The target is a blue (type 1) copper domain-containing protein from a Solirubrobacterales bacterium.

Target sequence: MGAIALALGAAGAAPTPATATSETGATASGLTAKQKKAKKKALKKCYKIKNKAKRKKCVKKVNQRFKPKPKPKVAINVGVNDDYFSPSGTTMKKGQAIKWVWNNANANAHNVTLVSGPGSLTAKEKYDLTTPSSPAVQYTFGPKVLNKTGTYDFVCSLHSTVMVMSVKVTN

Starting nanobody, numbered sequentially rather than by an antibody scheme: QVQLQESGGGLVQAGGSLRLSCAASGNISNIKSDGWYRQAPGKEREFVAGIVGVNTFYADSVKGRFTISRDNAKNTVYLQMNSLKPEDTAVYYCAARDRLTGDTYWGQGTQVTVSS

A model of the two together, with the target as the first chain:
């Protein structure tokens, strides 16, 4: 079911069939079409208010209510290379994101597989921190938000002895 | 510095079994991933099996036949090789990676020869 709609692997020019892939990041900021429509309807009600000061207050409350959530800050881009992660360890703050970027010079297939993490991670969180495929080149995994403190250990399951990364998440 | 010592290689008939051992000594407190590689004559060294904590990983060619395990009290990693094929003939190397420094340590290798 973790159907991450993968672009067909074409570099940079991938057709829009993969447009749903980035939404699986779960923390998409900005307003959906439904939310934009709801905002417009709420503003329309505000502009029916005759009193100028009350109308201005109404508009301000609507704009606050429909304020887009900020995008999480990417703390680190991790290089996915033949046969290592770069870096192999880092520390980042809770709520920041991590992103893995495949080296276009790779000859070998690689993945990112979560092998351990904070005990409070759900099954879905563990699944979402593992790549659905093992490409060699032209792939980016993430940004992935790490919201729970503790140590996350990642490997490439195809090279697990040497291709490891440890991420410490702190408050 | 870490020293890795393999043992258990040898000559075995196809369909047979061998168990390789890799004993680690030295400054091992930060060793967090262990594994086995193999290299056949004229071929590049290839990943066979790995263990990171309780998680195990296998090359497709050995899945279901080989089992990696670790005895933490002895600081020893094992590779149980069952249903051996002539294609498994290689020098087998154990490897260990220090999580803190990123260094990878290798044993000197042990020969496994599977005859028809």
């Amino acid at each position: 079911m973790g159907a991450i709609a993968l672009a067909l692997g074409a570099a940079g020019a991938a057709p829009t069939p993969a447009t749903a892939t980035s939404e699986t990041g779960a923390t998409a900021s900005g307003l959906t079409a439904k939310q934009k429509k709801a905002k417009k309807k709420a503003l329309k009600k505000c502009y029916k208010i005759k009193n100028k000061a009350k109308r201005k207050k109404c508009v301000k409350k609507v704009n606050q209510r429909f304020k887009p959530k900020p995008k999480p800050k990417v703390a680190i881009n991790v290089g996915v290379n033949d046969d290592y992660f770069s870096p192999s360890g880092t520390t980042m703050k809770k709520g920041q994101a991590i992103k893995w970027v495949w080296n276009n010079a790779n000859a070998n297939a690689h993945n990112v597989t979560l092998v351990s993490g904070p005990g409070s991670l759900t099954a879905k969180e563990k699944y979402d921190l593992t790549t659905p495929s093992s490409p060699a080149v032209q792939y980016t995994f993430g940004p992935k938000v790490l919201n729970k403190t503790g140590t996350y250990d990642f490997v490439c399951s195809l090279h697990s002895t040497v291709m490891v990364m440890s991420v410490k998440v702190t408050n | 510095q870490v020293q890795l010592q393999e043992s258990g290689g040898g000559l075995v008939q196809a369909g047979g079994s061998l168990r390789l051992s890799c004993a680690a000594s030295g400054n091992i407190s930060n060793i967090k991933s262990d594994g086995w590689y193999r290299q056949a004559p004229g071929k590049e060294r290839e990943f066979v099996a790995g263990i990171v904590g309780v998680n195990t990983f296998y090359a497709d060619s050995v899945k279901g036949r080989f089992t990696i395990s670790r005895d933490n009290a002895k600081n020893t990693v094992y590779l149980q090789m069952n249903s051996l094929k002539p294609e498994d003939t290689a020098v087998y190397y154990c490897a260990a990676r220090d999580r803190l420094t990123g260094d990878t340590y290798w044993g000197q290798g042990t020969q496994v020869t599977v005859s028809s």

Every structure and every change in binding described here is a computational prediction, and none has been confirmed by measurement.

## Trial 1: I51M, N55Q and R99L

For the variant with I51M and N55Q in CDR2 and R99L in CDR3, the interface with the target is predicted to bind worse. In the parent sequence, which for now is the starting nanobody, I51 grazes the target's S160. The binder's N55 lies against the target's V115 and hydrogen-bonds to its backbone, while R99 rests on the target's S166.

The variant has no reliable modelled pose, so its new contacts are unknown. Glutamine's extra carbon could misplace the amide that bonds to V115, but any of the three swaps could be responsible. None is kept.

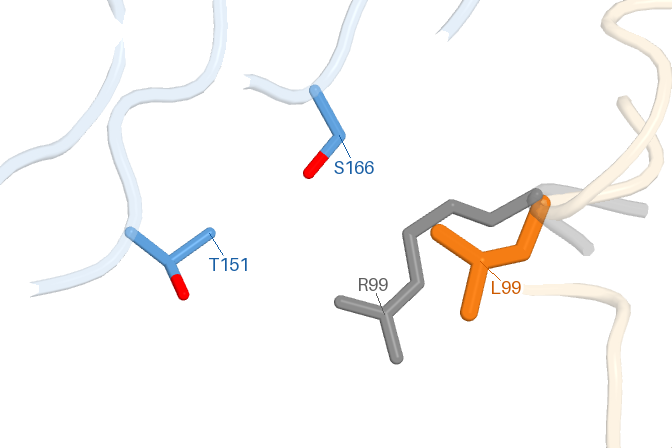
R99L laid onto the parent's pose near target T151 and S166, with the old side chain in gray, the new one in orange and target residues in blue. These views use one predicted model apiece and draw its polar contacts as dashes; the description keeps to bonds found in a majority of the models.

## Trial 2: D34E, G35K and A96Y

Relative to the parent sequence, the combination of D34E and G35K in CDR1 with A96Y in CDR3 is expected to bind far worse. All three positions meet the same target loop residue, T161. The binder's D34 and G35 make backbone hydrogen bonds with it, and A96 touches it lightly.

Backbone bonds need the two chains to come close together. Every swap here adds bulk, so crowding is a plausible explanation, although the model cannot place the variant well enough to show it. The parent sequence stays.

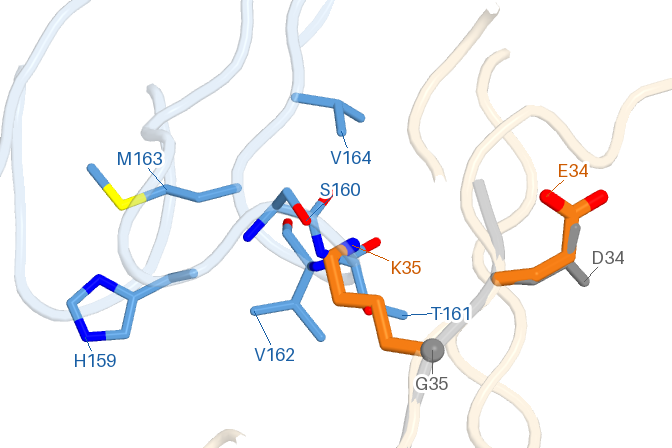
G35K and D34E laid onto the parent's pose beside the target stretch from H159 to V164.

## Trial 3: K32R

Carrying K32R in CDR1, the binder is predicted to be essentially unchanged in binding. Neither lysine nor arginine makes a lasting contact with the target here, and the swap preserves the positive charge. Elsewhere, the binder's R99 loses its contact with the target's S166, at no apparent cost. With nothing gained, the parent sequence keeps K32.

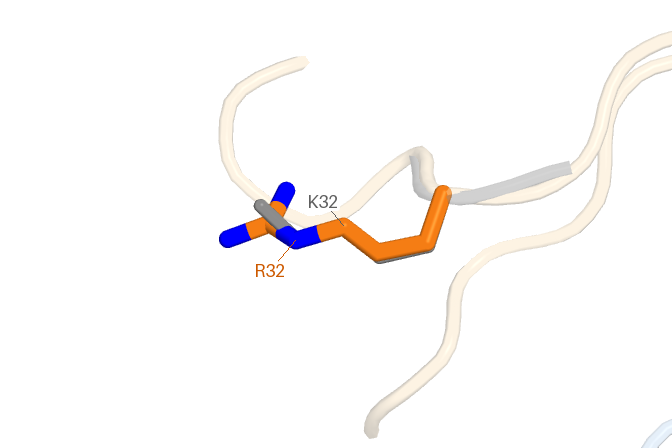
K32R with the old binder laid onto the new pose, where no target residue is close enough to be drawn.

## Trial 4: S33T, I51F and A95G

After S33T, I51F and A95G, one swap in each CDR, the binder is expected to bind much more loosely. In the parent sequence, S33 sits against the target's T161 and hydrogen-bonds to its backbone. The binder's I51 and A95 only brush the target's S160 and T161, respectively.

Threonine keeps the hydroxyl but adds a methyl group at a close contact, phenylalanine brings a large ring, and glycine makes the backbone more flexible. Any of these might disturb the fit around the target loop, and no dependable pose emerges to tell them apart. All three are dropped.

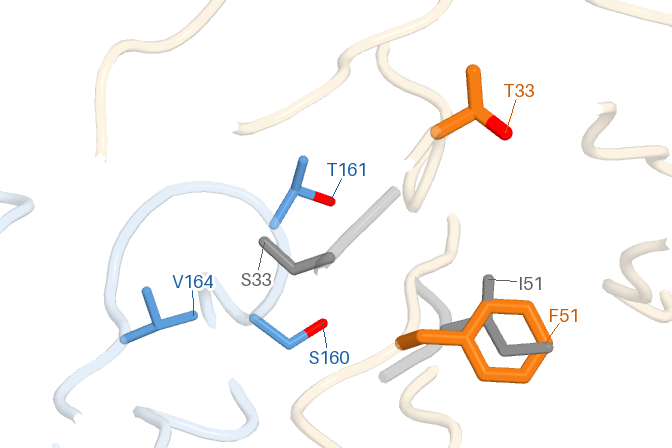
S33T and I51F laid onto the parent's pose, with target S160, T161 and V164.

## Trial 5: R99F

For this binder, R99F is predicted to hinder binding. The swap replaces a flexible, charged CDR3 side chain, which lies against the target's S166, with a rigid nonpolar ring. The model finds no convincing pose for the variant, so contacts cannot explain the decline. The starting nanobody remains the parent sequence.

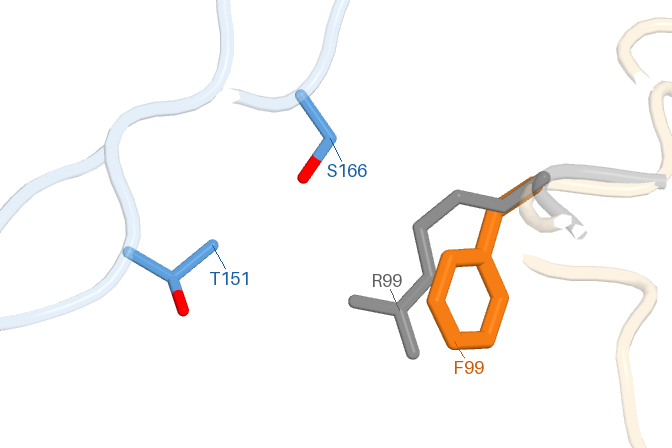
R99F laid onto the parent's pose near target T151 and S166.

## Trial 6: D34M, R99F and T101S

For the variant combining D34M, R99F and T101S, the interface is predicted to bind far better. Where the binder's R99 met the target's S166, F99 now lies against D153 and V164 on the target's strands. In CDR1, M34 only skims the target's T161, with which D34 made a backbone hydrogen bond. Position 101 in CDR3 has no lasting target contact as either threonine or serine.

Two unchanged binder residues also join in. K32 forms a salt bridge with the target's D153, and Y37 in the framework meets the target's V162.

Since R99F alone was predicted to hurt, its value evidently depends on one or both of the accompanying swaps. Removing the negative charge at position 34 may make the close approach to the target easier, but this trial does not separate D34M from T101S. All three swaps enter the new parent sequence.

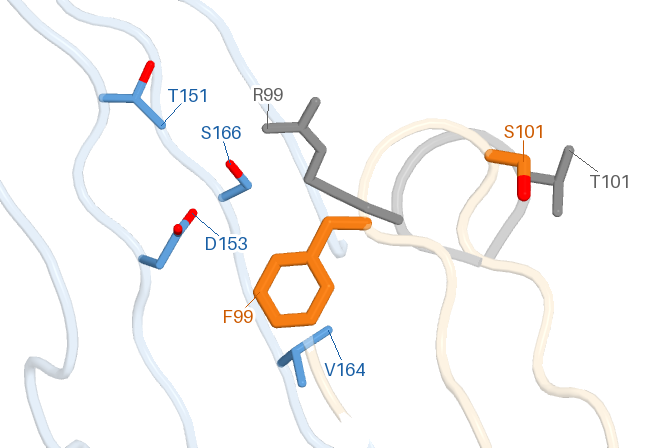
R99F and T101S, with target T151, D153, V164 and S166.

## Trial 7: F57W, A96T and R97K

Relative to the new parent sequence, the variant with F57W, A96T and R97K is predicted to bind worse. In CDR2, W57 covers the same target patch as F57: V115, V155, S157 and S160. In CDR3, T96 remains at the fringe, brushing the target's V162 as well as T161. K97 keeps arginine's hydrogen bond to the backbone of the target's V162, and lies against that valine as well as V164.

Elsewhere, the binder's K32, Y37 and F99 gain packing against the target's D153, T161 and M165, respectively, while S33 loses a hydrogen bond to the backbone of the target's S160. That bond may matter, but the contacts do not single out a cause. The swaps are not kept.

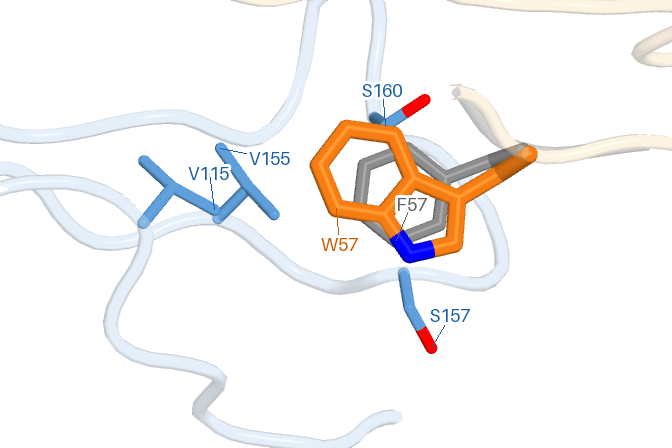
F57W with the old binder laid onto the new pose, beside target V115, V155, S157 and S160.

## Trial 8: G35L

Carrying G35L, the binder is predicted to be severely impaired in binding compared with the parent sequence. G35 makes only glancing contact with the target's T161, and the leucine variant cannot be placed with confidence.

A light contact does not necessarily mean there is space to fill. Glycine may suit this CDR1 position because its lack of a side chain lets the target loop come close, which would also fit the result with G35K in trial 2. The glycine stays.

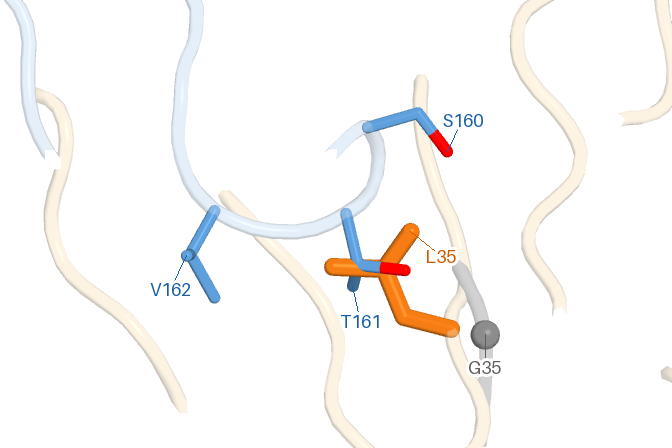
G35L laid onto the parent's pose next to target S160, T161 and V162.

## Trial 9: R97D

After R97D, the binder is expected to bind far more loosely. Its R97 hydrogen-bonds to the backbone of the target's V162 and lies along V164, whereas the aspartate variant yields no trustworthy pose.

Arginine offers a long stretch of carbon for packing and a tip that donates hydrogen bonds. Aspartate offers neither, and it would put a negative charge near nonpolar valines. Lost reach and reversed charge could both contribute. R97 is retained.

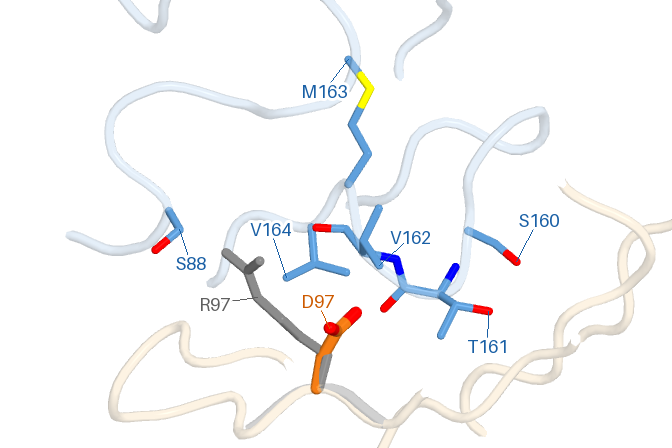
R97D laid onto the parent's pose, with target S88 and the stretch from S160 to V164.

## Trial 10: F99L

For this binder, F99L is predicted to hinder binding greatly. Leucine still meets the target's V164 but no longer reaches D153. Over in CDR2, the binder's V52 trades its contact with the target's V115 for V155 and S160.

Both side chains are hydrophobic, so that property alone appears insufficient at position 99. A broad, flat ring probably spans the target's strands better than a smaller, branched side chain. The parent sequence keeps F99.

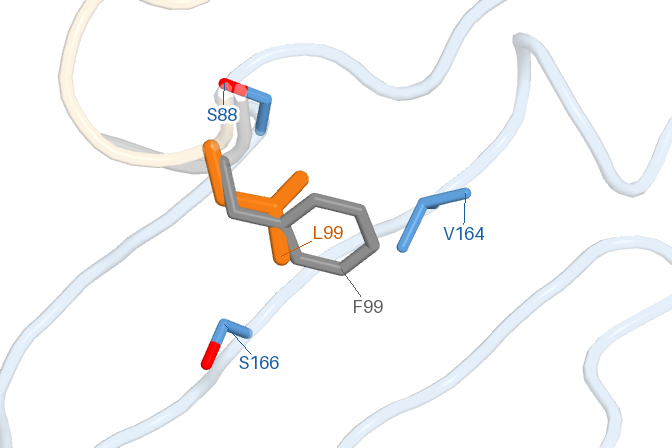
F99L with the old binder laid onto the new pose, near target S88, V164 and S166.

## Trial 11: F99W

For the F99W variant, the interface with the target is predicted to bind better. Tryptophan keeps phenylalanine's contacts with the target's D153 and V164 and extends to V155 and S166. Its double ring seems well suited to lying across neighboring strands, covering the valines along with the polar residues beside them.

The gain comes despite losses elsewhere. The binder's S33 gives up its hydrogen bond to the backbone of the target's S160, and Y37 and V52 no longer rest against the target's V162 and V115, respectively. The wider coverage apparently outweighs these, and W99 becomes part of the parent sequence.

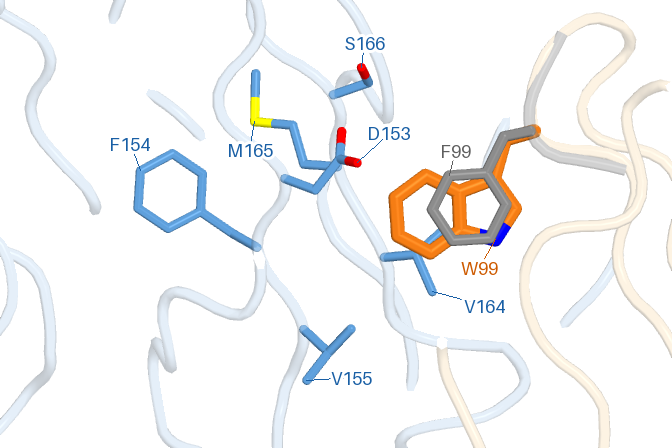
F99W beside target D153 to V155 and V164 to S166.

## Trial 12: F57W

Relative to the parent sequence, F57W on its own is expected to bind worse. As in trial 7, the larger ring meets the same target residues as phenylalanine: V115, V155, S157 and S160. The binder's R97 regains its hydrogen bond to the backbone of the target's V162, but N55 loses its packing against the target's V115, and W99 loses the target's S166.

Phenylalanine seems to fill this patch already, so the extra bulk may simply nudge other contacts out of place. F57 stays.

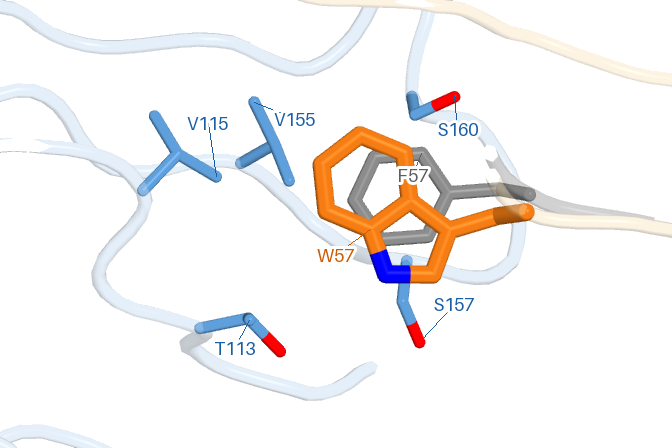
F57W among target T113, V115, V155, S157 and S160.

## Trial 13: N30G, K32R and W99Y

Carrying N30G, K32R and W99Y, the binder is predicted to be greatly impaired in binding. N30 in CDR1 has no stable target contact, but the other two binder positions converge on the target's D153. K32 forms a salt bridge with it, and W99 covers it along with V155, V164 and S166.

No reliable pose is found for the variant. K32R looked harmless in trial 3, but that was before the salt bridge formed, so neither it nor the other swaps can be cleared here. The parent sequence is unchanged.

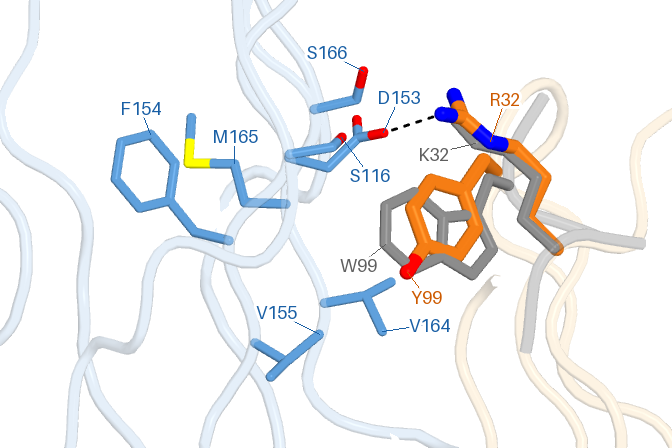
W99Y and K32R, with target S116, D153 to V155 and V164 to S166.

## Trial 14: R97N

After R97N, the binder is predicted to bind more loosely. In the current parent sequence, R97 lies against the target's V162 and V164. The shorter asparagine only grazes these valines and T161.

Asparagine is uncharged, so the decline with aspartate in trial 9 is unlikely to be only a matter of negative charge. Both results suggest that this position needs reach, and perhaps a positive tip. Arginine stays.

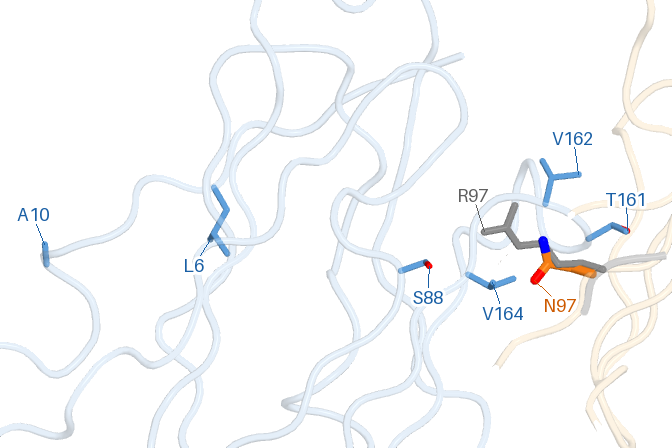
R97N with target L6, A10, S88, T161, V162 and V164.

## Trial 15: W99Y

For this binder, W99Y alone is predicted to hinder binding severely. Tyrosine keeps the contact with the target's S166 but loses D153, V155 and V164, and the whole binder shifts. The binder's Y37 and V52 pick up the target's V162 and V155, respectively, and R97 hydrogen-bonds to the backbone of V162, but these gains do not compensate.

An aromatic ring is evidently no guarantee. Phenylalanine reached D153 and V164, so tyrosine's hydroxyl may be hard to accommodate in the same arrangement. This swap could also be enough to account for trial 13. W99 is kept.

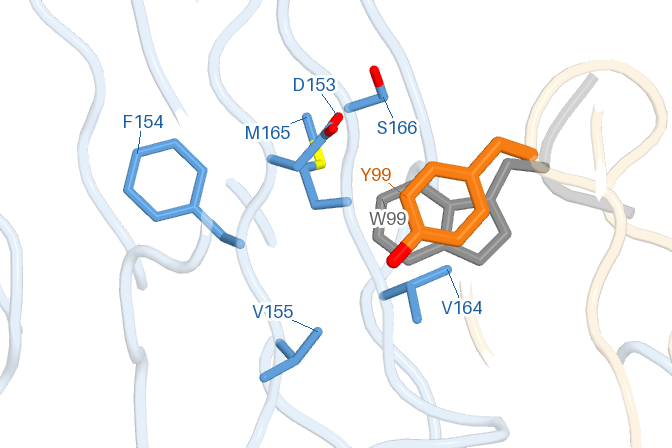
W99Y beside target D153 to V155 and V164 to S166.

## Trial 16: G35S, A96L and T104I

For the variant with G35S, A96L and T104I, the interface is predicted to bind far worse. Locally, the swaps look reasonable. S35 forms a hydrogen bond with the target's T161, which glycine only skimmed, and L96 brushes T161 just as alanine did. In CDR3, I104 turns a faint contact with the target's V162 into real packing.

The binder's V52 also gains the target's V155 and S160. However, S33 loses its hydrogen bond to the backbone of the target's T161, and R97 moves from the target's V162 to T161. Added bulk around this loop may displace better contacts than it creates, although no single swap can be blamed. None is carried forward.

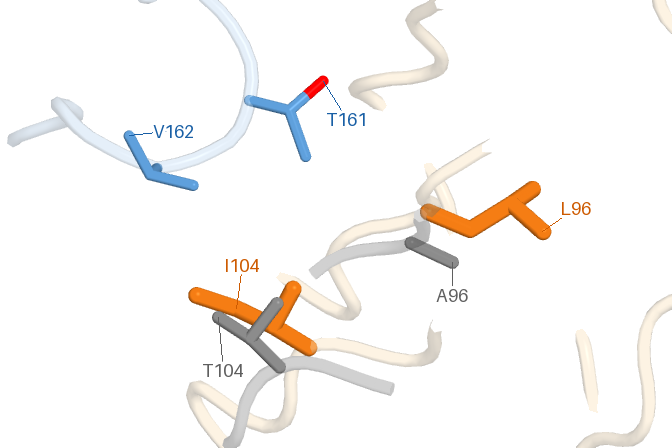
T104I and A96L next to target T161 and V162.

## Trial 17: G35T, F57A and A95P

Relative to the parent sequence, the combination of G35T, F57A and A95P is expected to bind far worse. The binder's G35 and A95 both lightly touch the target's T161, while F57 covers the target's V115, V155, S157 and S160.

The variant has no dependable pose, and each swap offers a possible reason. Threonine adds a branched side chain beside the target loop, alanine removes the ring from a broad contact, and proline may distort the backbone at the base of CDR3. The parent sequence stands.

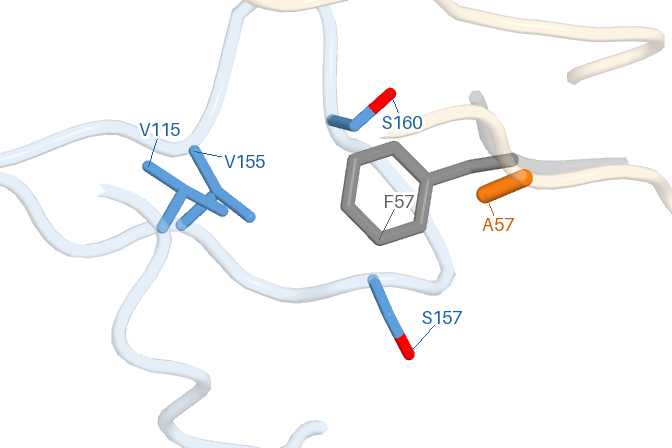
F57A laid onto the parent's pose, with target V115, V155, S157 and S160.

## What the predictions favor

The best design overall comes from trial 11 and differs from the start by D34M, R99W and T101S. It is predicted to bind far better than the starting nanobody, and its interface is modelled with confidence.

Final sequence: QVQLQESGGGLVQAGGSLRLSCAASGNISNIKSMGWYRQAPGKEREFVAGIVGVNTFYADSVKGRFTISRDNAKNTVYLQMNSLKPEDTAVYYCAARDWLSGDTYWGQGTQVTVSS

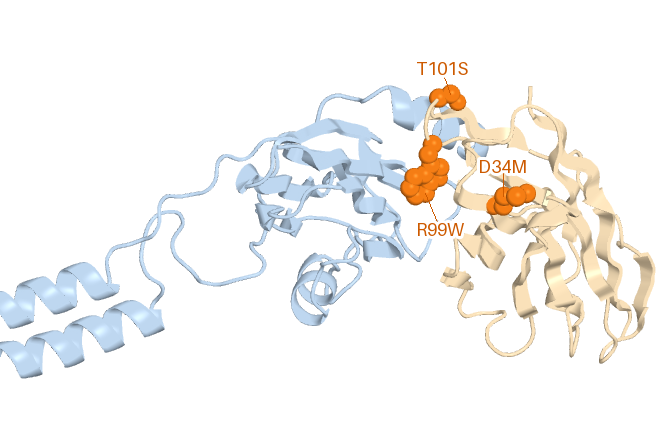
The final complex, with the target in pale blue, the binder in pale orange and the side chains that differ from the start as orange spheres.

On the target's strands, the predictions favor tryptophan at binder position 99, spanning D153, V155, V164 and S166. Beside it, the binder's K32 pairs with D153, and the long side chain of R97 lies against V162 and V164. In CDR2, phenylalanine suits position 57 on the target's V115, V155, S157 and S160, while N55 hydrogen-bonds to the backbone of V115.

At the target's loop, they favor a close fit. The binder's S33 hydrogen-bonds to the backbone of T161, M34 bonds to T161 through its own backbone in the final model, and G35 leaves room. F47 in the framework rests on the target's L158 and H159. M34 and S101 are best kept together, since their contributions were never separated.

The swaps to avoid are leucine or tyrosine at position 99, short polar or acidic residues at 97, tryptophan at 57 and added bulk at 35. Enlarging A96 also appears only in variants predicted to bind worse, though always alongside other swaps. Overall, this target seems to favor a broad ring over its strands and small residues that let T161 come close.